User: The target is a helix-turn-helix domain protein from Bacillales.

Target sequence: MNNIRNLIGKNLKRIRKENCITQEELSAKLLTSGTNLDRPMISKIENQTREVTDIELVAIANVLSTSIDSLIEKSKDEN

Starting nanobody sequence: QVQLQESGGGLVQAGGSLTLSCAVSGLTSGINVLGWFRQAPGKEREFVAAIMIILGDTYYTDSVKGRFTISRDNAKNTVFLQMNSLKPEDTAVYYCAAGRARTRKRPPPEEKYKYWGQGTQVTVSS

Reply: Every structure and outcome here is a computed prediction, not a measurement.

User: The first trial changes the binder's arginine 104 to valine, numbering sequentially along each chain. This CDR3 arginine rests against target Cys20, hydrogen-bonds to its backbone and forms a salt bridge with target Glu25. Does the variant lose affinity?

Reply: Yes, much of the predicted affinity is lost, and no reliable binding pose emerges. Valine is short and uncharged, so it probably cannot replace either polar link. The starting design remains the template, the best so far on which each trial builds.

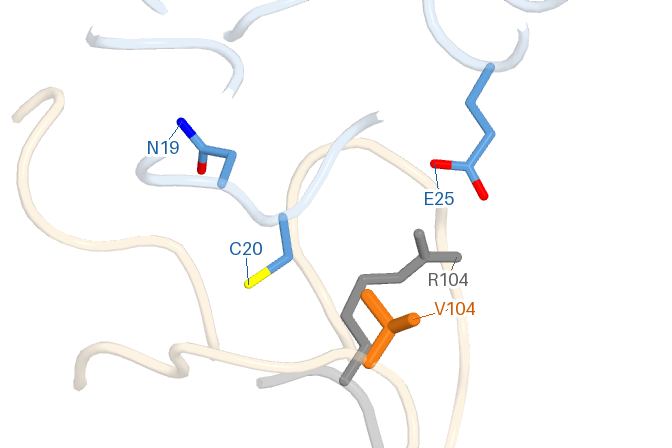
Arginine 104 to valine, with the old side chain gray, the new one orange, and target Asn19, Cys20 and Glu25 blue. Dashes in these pictures mark polar contacts in a single prediction; only those that persist from model to model count as bonds in the text.

User: Next come leucine 55 to valine in CDR2 and threonine 103 to asparagine in CDR3. Leu55 lies against target Ile21, Glu25 and Lys29, while Thr103 grazes target Cys20. Does the pair make a weaker binder?

Reply: Yes, it is predicted to be weaker. Val55 keeps only the packing with target Ile21, and Asn103 still just grazes Cys20. The altered fit at 55 may matter, but the two replacements cannot be judged separately.

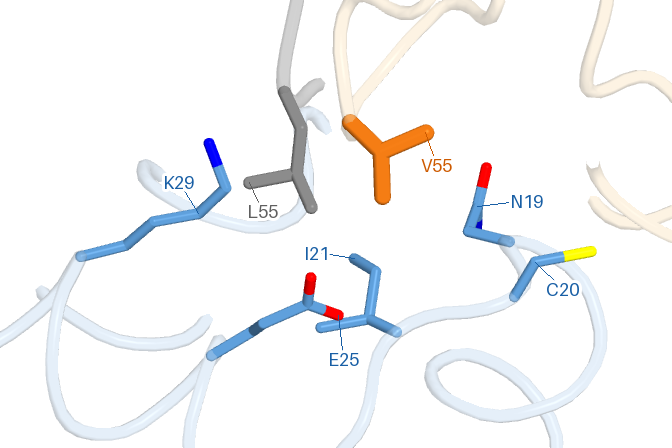
Leucine 55 to valine, with target Ile21, Glu25 and Lys29.

User: In CDR2, Ile54 nestles against target Asn19, Ile21 and Leu64. I need a binder at least as good as the template. Does isoleucine 54 to tyrosine clear that bar?

Reply: No, its predicted binding falls far short. The variant cannot be placed on the target with confidence, perhaps because the aromatic ring is too large for the space among those residues.

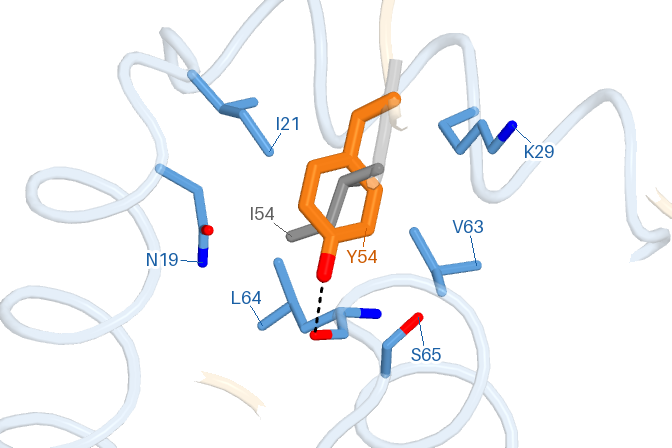
Isoleucine 54 to tyrosine, with target Asn19, Ile21 and Leu64.

User: Take isoleucine 53 to proline with isoleucine 54 to leucine. Ile53 only brushes target Ser65, beside the patch Ile54 occupies. Is this version a better binder than the template?

Reply: No, it is modelled as far poorer, with no dependable pose. Proline may distort CDR2, or leucine's different branching may fit badly; either or both could be responsible.

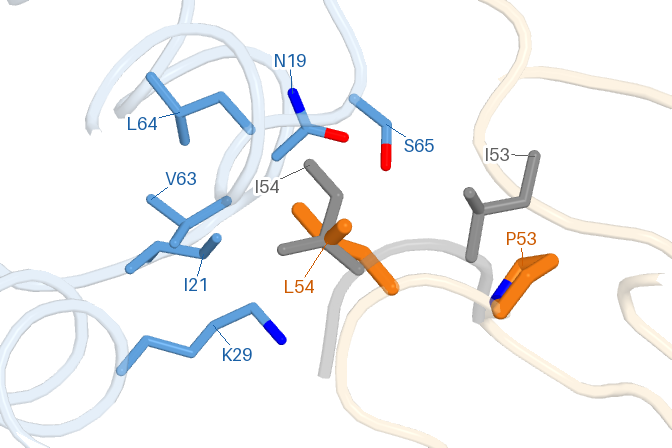
Isoleucine 53 to proline and isoleucine 54 to leucine, with target Ile21, Leu64 and Ser65.

User: After isoleucine 54 to methionine alone, at that same patch, does the binder bind more or less avidly?

Reply: Far less avidly, the prediction suggests, and no convincing complex forms. Methionine is hydrophobic but long and flexible, so shape seems to matter here as well as greasiness.

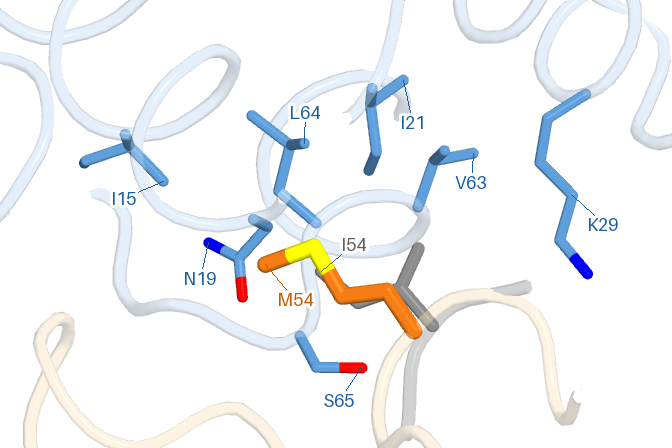
Isoleucine 54 to methionine, with target Asn19, Ile21 and Leu64.

User: Now consider leucine 55 to alanine with threonine 103 to aspartate. The template's Leu55 still meets target Ile21, Glu25 and Lys29, and its Thr103 skims target Cys20. Does this leave binding intact?

Reply: Yes, and predicted binding improves, so both replacements enter the template. Ala55 only lightly touches target Asn19, Ile21 and Lys29, and Asp103 skims Cys20. Elsewhere, binder Ser29 gains hydrogen bonds to target Arg14 and Glu18, and binder Met52 settles against Cys20. A smaller residue at 55 may let the nanobody seat differently, though the aspartate could also contribute.

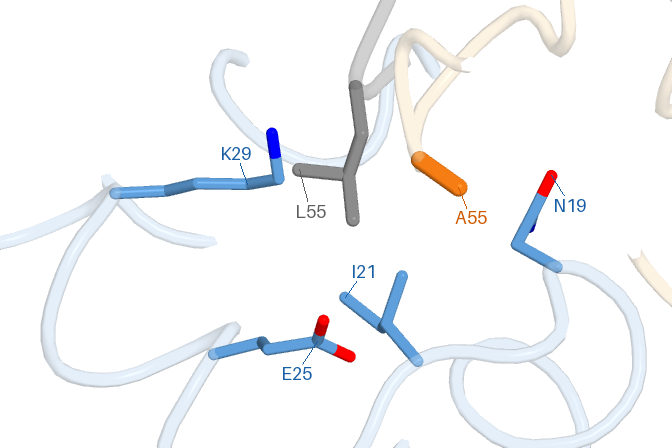
Leucine 55 to alanine, with target Asn19, Ile21, Glu25 and Lys29.

User: The next trial pairs methionine 52 to arginine with proline 107 to valine. Met52 in CDR2 leans on target Cys20, while Pro107 in CDR3 has no lasting target contact. Does this variant lose affinity?

Reply: Yes, the computed loss is large. Arg52 hardly reaches Cys20, and Val107 makes no consistent contact either. A charged group probably suits the cysteine less than methionine does, but removing the proline could also loosen CDR3.

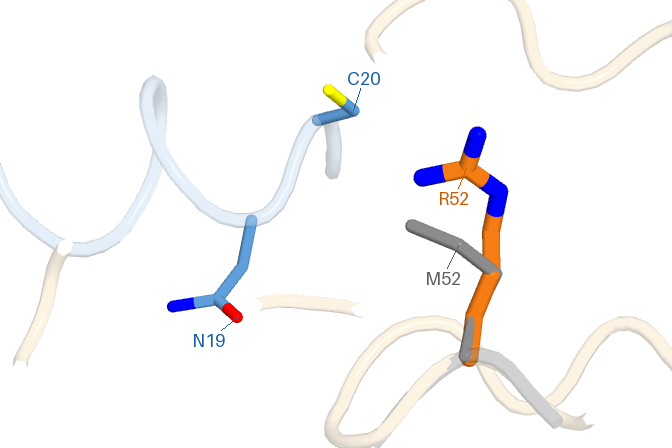
Methionine 52 to arginine, with target Asn19 and Cys20.

User: Binder Arg104 still holds target Cys20 and Glu25. Does arginine 104 to proline make the binder weaker?

Reply: Yes, far weaker in the prediction, which finds no trustworthy pose. Proline has neither a charge nor a hydrogen-bond donor, so it presumably forfeits arginine's polar links.

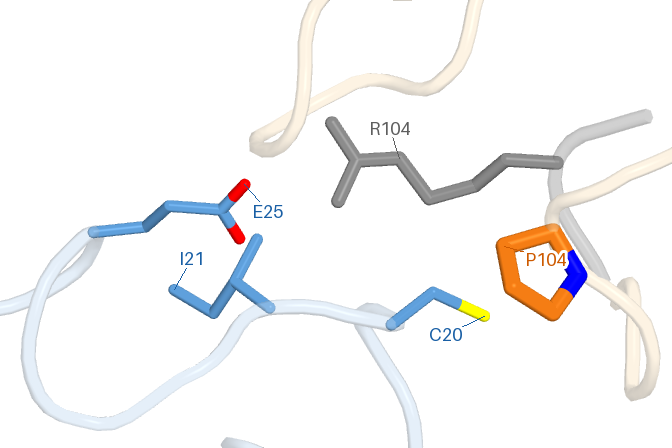
Arginine 104 to proline, with target Cys20, Ile21 and Glu25.

User: In this template, Ile54 contacts target Asn19, Ile21, Lys29 and Leu64, and its backbone hydrogen-bonds to Lys29. Does isoleucine 54 to proline at least match the template?

Reply: No, it is predicted to fall far short, without a credible pose. Proline's ring restricts the backbone and may pull the loop out of the shape those contacts require.

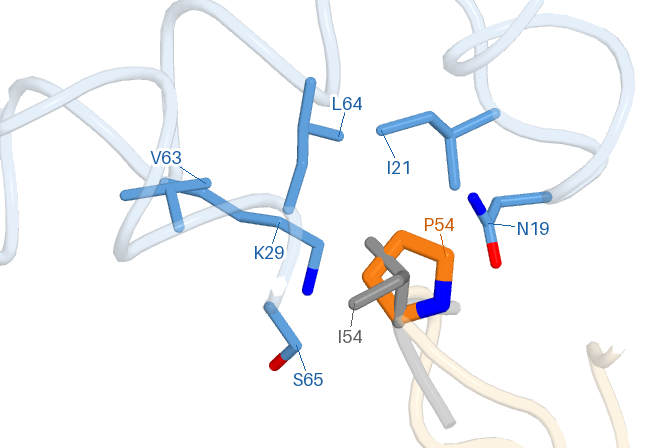
Isoleucine 54 to proline, laid onto the earlier design's pose, with target Asn19, Ile21, Lys29 and Leu64.

User: What about serine 29 to tyrosine with aspartate 103 to methionine? Ser29 in CDR1 hydrogen-bonds to target Arg14 and Glu18, and Asp103 brushes target Cys20. Is this a better binder than the template?

Reply: No, it is expected to be poorer. Tyr29 keeps both hydrogen bonds and adds packing against target Arg14, Ile15 and Glu18, while Met103 still brushes Cys20. These contacts do not explain the decline, and neither replacement can be singled out.

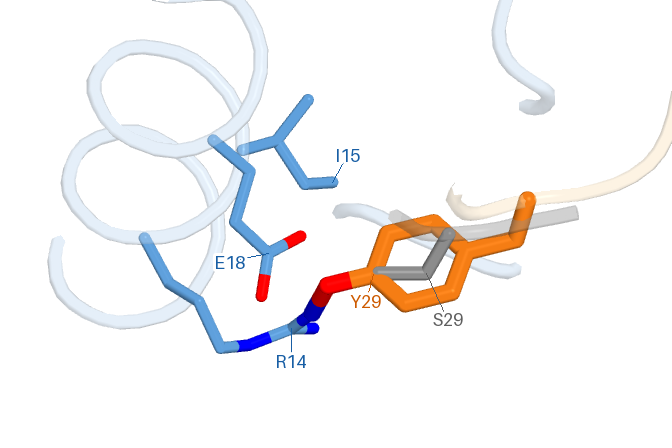
Serine 29 to tyrosine, with target Arg14, Ile15 and Glu18.

User: The backbone of Gly30 in CDR1 hydrogen-bonds to target Glu18, and Ala101 in CDR3 grazes target Cys20. After glycine 30 to phenylalanine and alanine 101 to leucine, is binding more or less avid?

Reply: Less avid, as modelled. Phe30 loses the backbone bond and only skims Glu18, Leu101 still grazes Cys20, and binder Ser29 loses its bond to target Arg14. A bulky residue at 30 may shift CDR1, although the leucine's share is unknown.

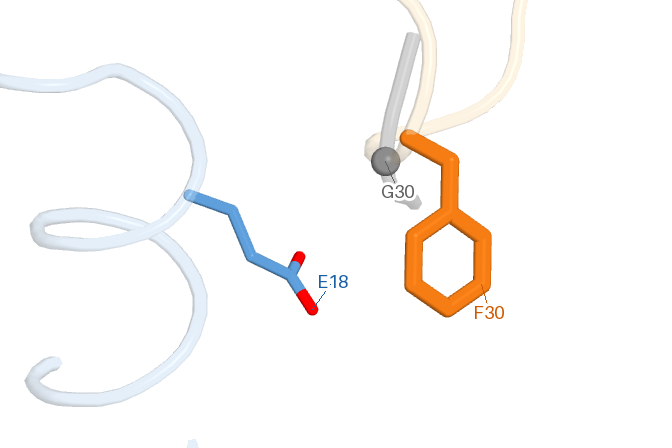
Glycine 30 to phenylalanine, with target Glu18.

User: Does serine 29 to arginine, replacing the serine that bonds to target Arg14 and Glu18, leave binding intact?

Reply: Yes, predicted binding is essentially untouched, and the template keeps its serine. Arg29 lies against both target residues and forms a salt bridge with Glu18, but brings its positive charge close to Arg14. Attraction and repulsion may roughly cancel.

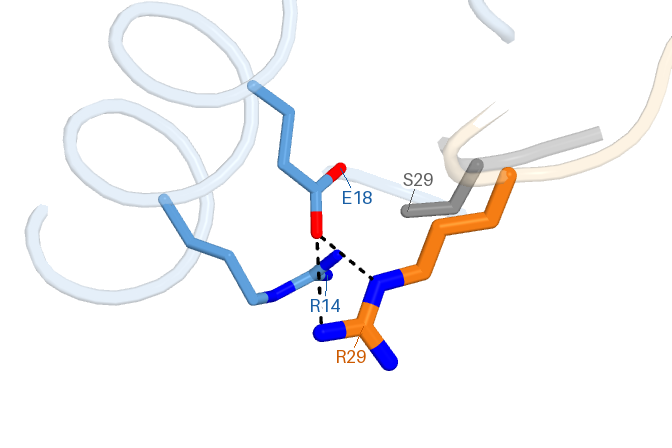
Serine 29 to arginine, with target Arg14 and Glu18.

User: Back at binder Gly30, with its backbone bond to target Glu18, does glycine 30 to asparagine cost affinity?

Reply: Yes, predicted affinity drops. Asn30 makes only glancing contact with Glu18, and the hydrogen bond is gone, although binder Arg100 now rests against that glutamate. Glycine may permit a backbone shape or close approach that larger residues hinder.

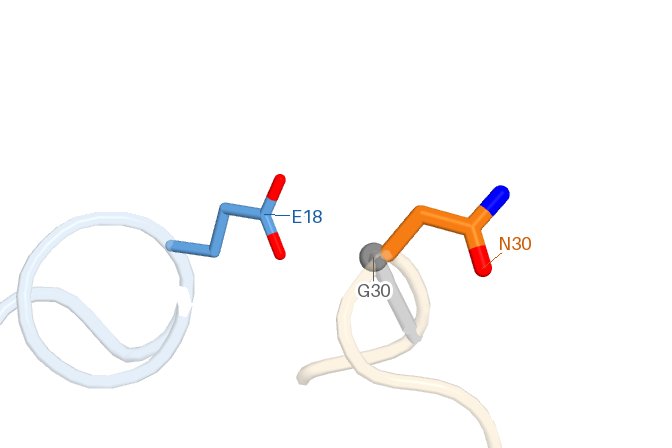
Glycine 30 to asparagine, with target Glu18.

User: Binder Ile54 sits among target Asn19, Ile21, Lys29 and Leu64. Does isoleucine 54 to asparagine weaken binding?

Reply: Yes, modelled binding is far weaker, and the pose is uncertain. Asparagine is of broadly similar size, but its polar amide is probably a poor partner for the target's Ile21 and Leu64.

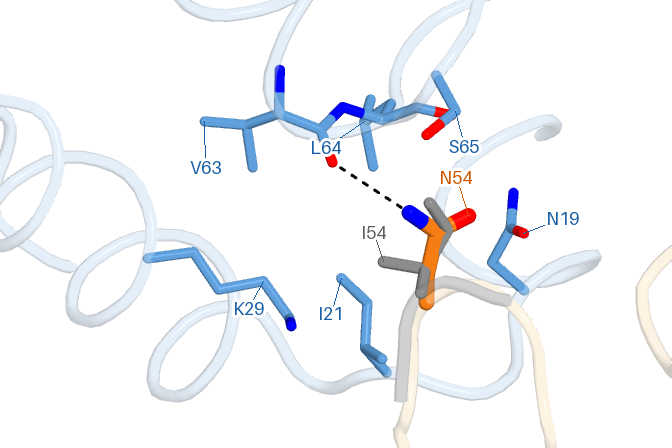
Isoleucine 54 to asparagine, with target Asn19, Ile21, Lys29 and Leu64.

User: Another trial combines isoleucine 54 to aspartate, at the same patch, with arginine 100 to glutamine. Arg100 in CDR3 scarcely touches target Glu18. Is this variant at least as good as the template?

Reply: No, its computed binding falls far below that bar, with no reliable placement. Burying a negative charge against hydrophobic residues is likely costly, though the glutamine's effect is not isolated.

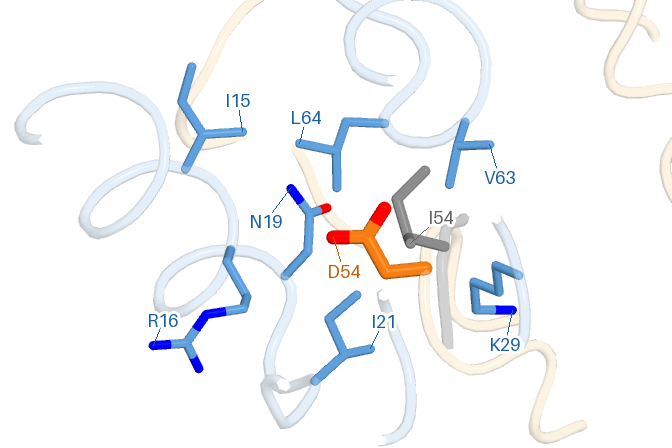
Isoleucine 54 to aspartate, laid onto the earlier design's pose, with target Asn19, Ile21, Lys29 and Leu64.

User: And isoleucine 54 to valine, where the isoleucine has that packing and its backbone bond to target Lys29? Is this version better than the template?

Reply: Yes, it is the better predicted binder and becomes the template. Val54 keeps the packing with target Asn19, Ile21, Lys29 and Leu64, along with the backbone bond, so the contacts alone do not explain the gain. Valine branches at the beta carbon like isoleucine but has one carbon fewer, which may ease a tight fit.

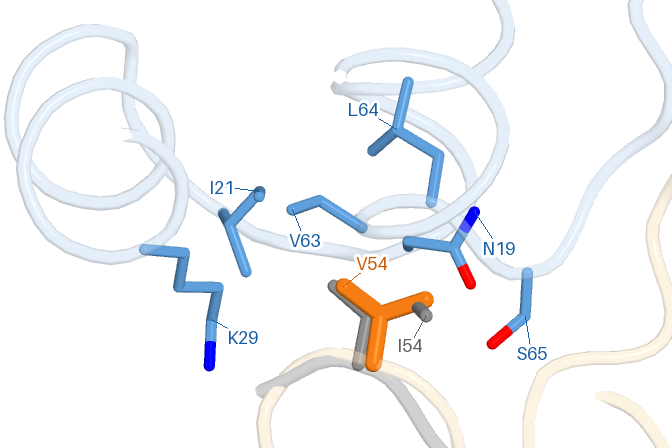
Isoleucine 54 to valine, with target Asn19, Ile21, Lys29 and Leu64.

User: The new template retains Arg104's links to target Cys20 and Glu25. After arginine 104 to asparagine, does it bind more or less avidly?

Reply: Far less avidly, by prediction, and no clear pose remains. Asparagine can form hydrogen bonds, but it lacks the reach and positive charge this position seems to need.

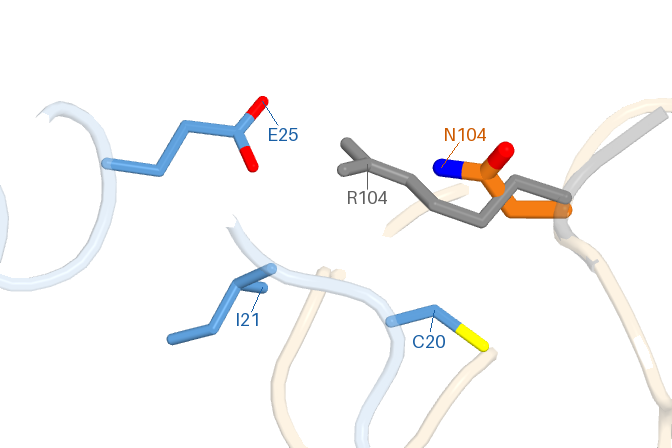
Arginine 104 to asparagine, with target Cys20, Ile21 and Glu25.

User: Binder Met52 rests on target Cys20. Does methionine 52 to tryptophan leave binding intact?

Reply: No, it impairs predicted binding. Despite its size, Trp52 only brushes Cys20. Its rigid rings probably cannot settle where methionine's flexible chain does.

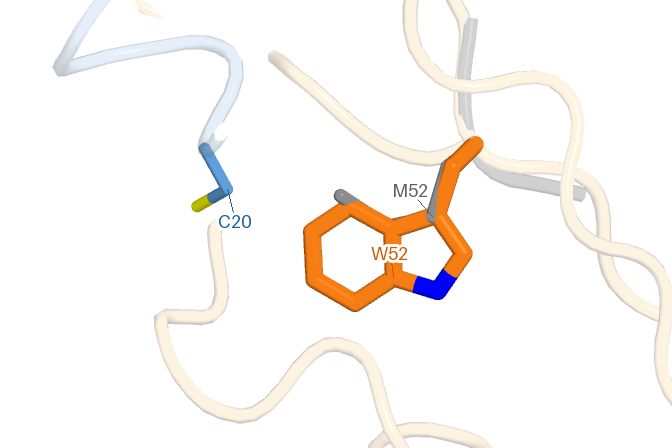
Methionine 52 to tryptophan, with target Cys20.

User: At that same contact with target Cys20, does the methionine 52 to isoleucine variant lose affinity?

Reply: Yes, a large loss is predicted. Ile52 has no persistent contact with the target, which suggests that its shorter, branched chain cannot reach the cysteine.

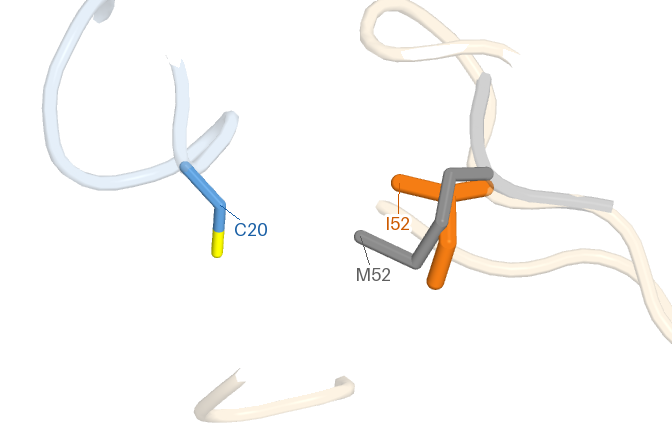
Methionine 52 to isoleucine, with target Cys20.

User: Which design is best overall?

Reply: It is the template carrying isoleucine 54 to valine, leucine 55 to alanine and threonine 103 to aspartate. It is predicted to bind far better than the starting design, with moderate confidence in the modelled interface.

Its sequence is: QVQLQESGGGLVQAGGSLTLSCAVSGLTSGINVLGWFRQAPGKEREFVAAIMIVAGDTYYTDSVKGRFTISRDNAKNTVFLQMNSLKPEDTAVYYCAAGRARDRKRPPPEEKYKYWGQGTQVTVSS

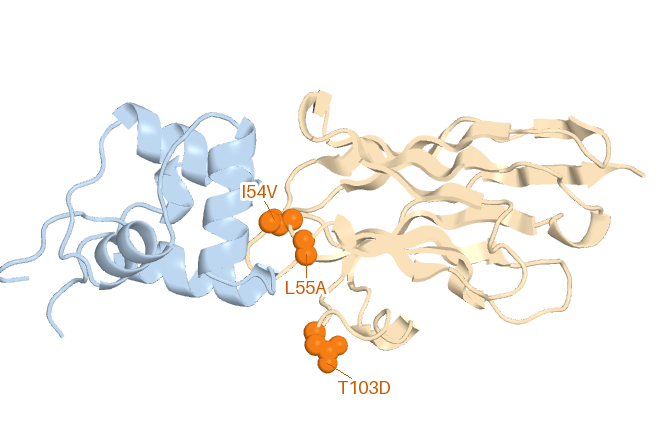
The whole final complex, with the target pale blue, the binder pale orange and the side chains that differ from the start as orange spheres.

User: What does this target want from a binder?

Reply: The predictions favor an interface shared among all three CDRs. In CDR3 they favor arginine at 104, long and positive enough to engage both the target's Cys20 backbone and Glu25. In CDR2 they favor a compact, beta-branched hydrophobic residue at 54, valine ahead of isoleucine, against target Asn19, Ile21, Lys29 and Leu64, and a flexible methionine at 52 against Cys20. Alanine at 55 and aspartate at 103 are supported only as a pair.

In CDR1, Asn32 bonds to the backbone of target Glu18, though no trial varies it. Glycine is favored at 30, and serine at 29 links target Arg14 and Glu18, with arginine doing about as well.

The predictions argue against short, uncharged residues at binder position 104, against aromatic, polar or long flexible residues or proline at 54, against bulky or beta-branched ones at 52, and against adding a sizeable side chain at 30.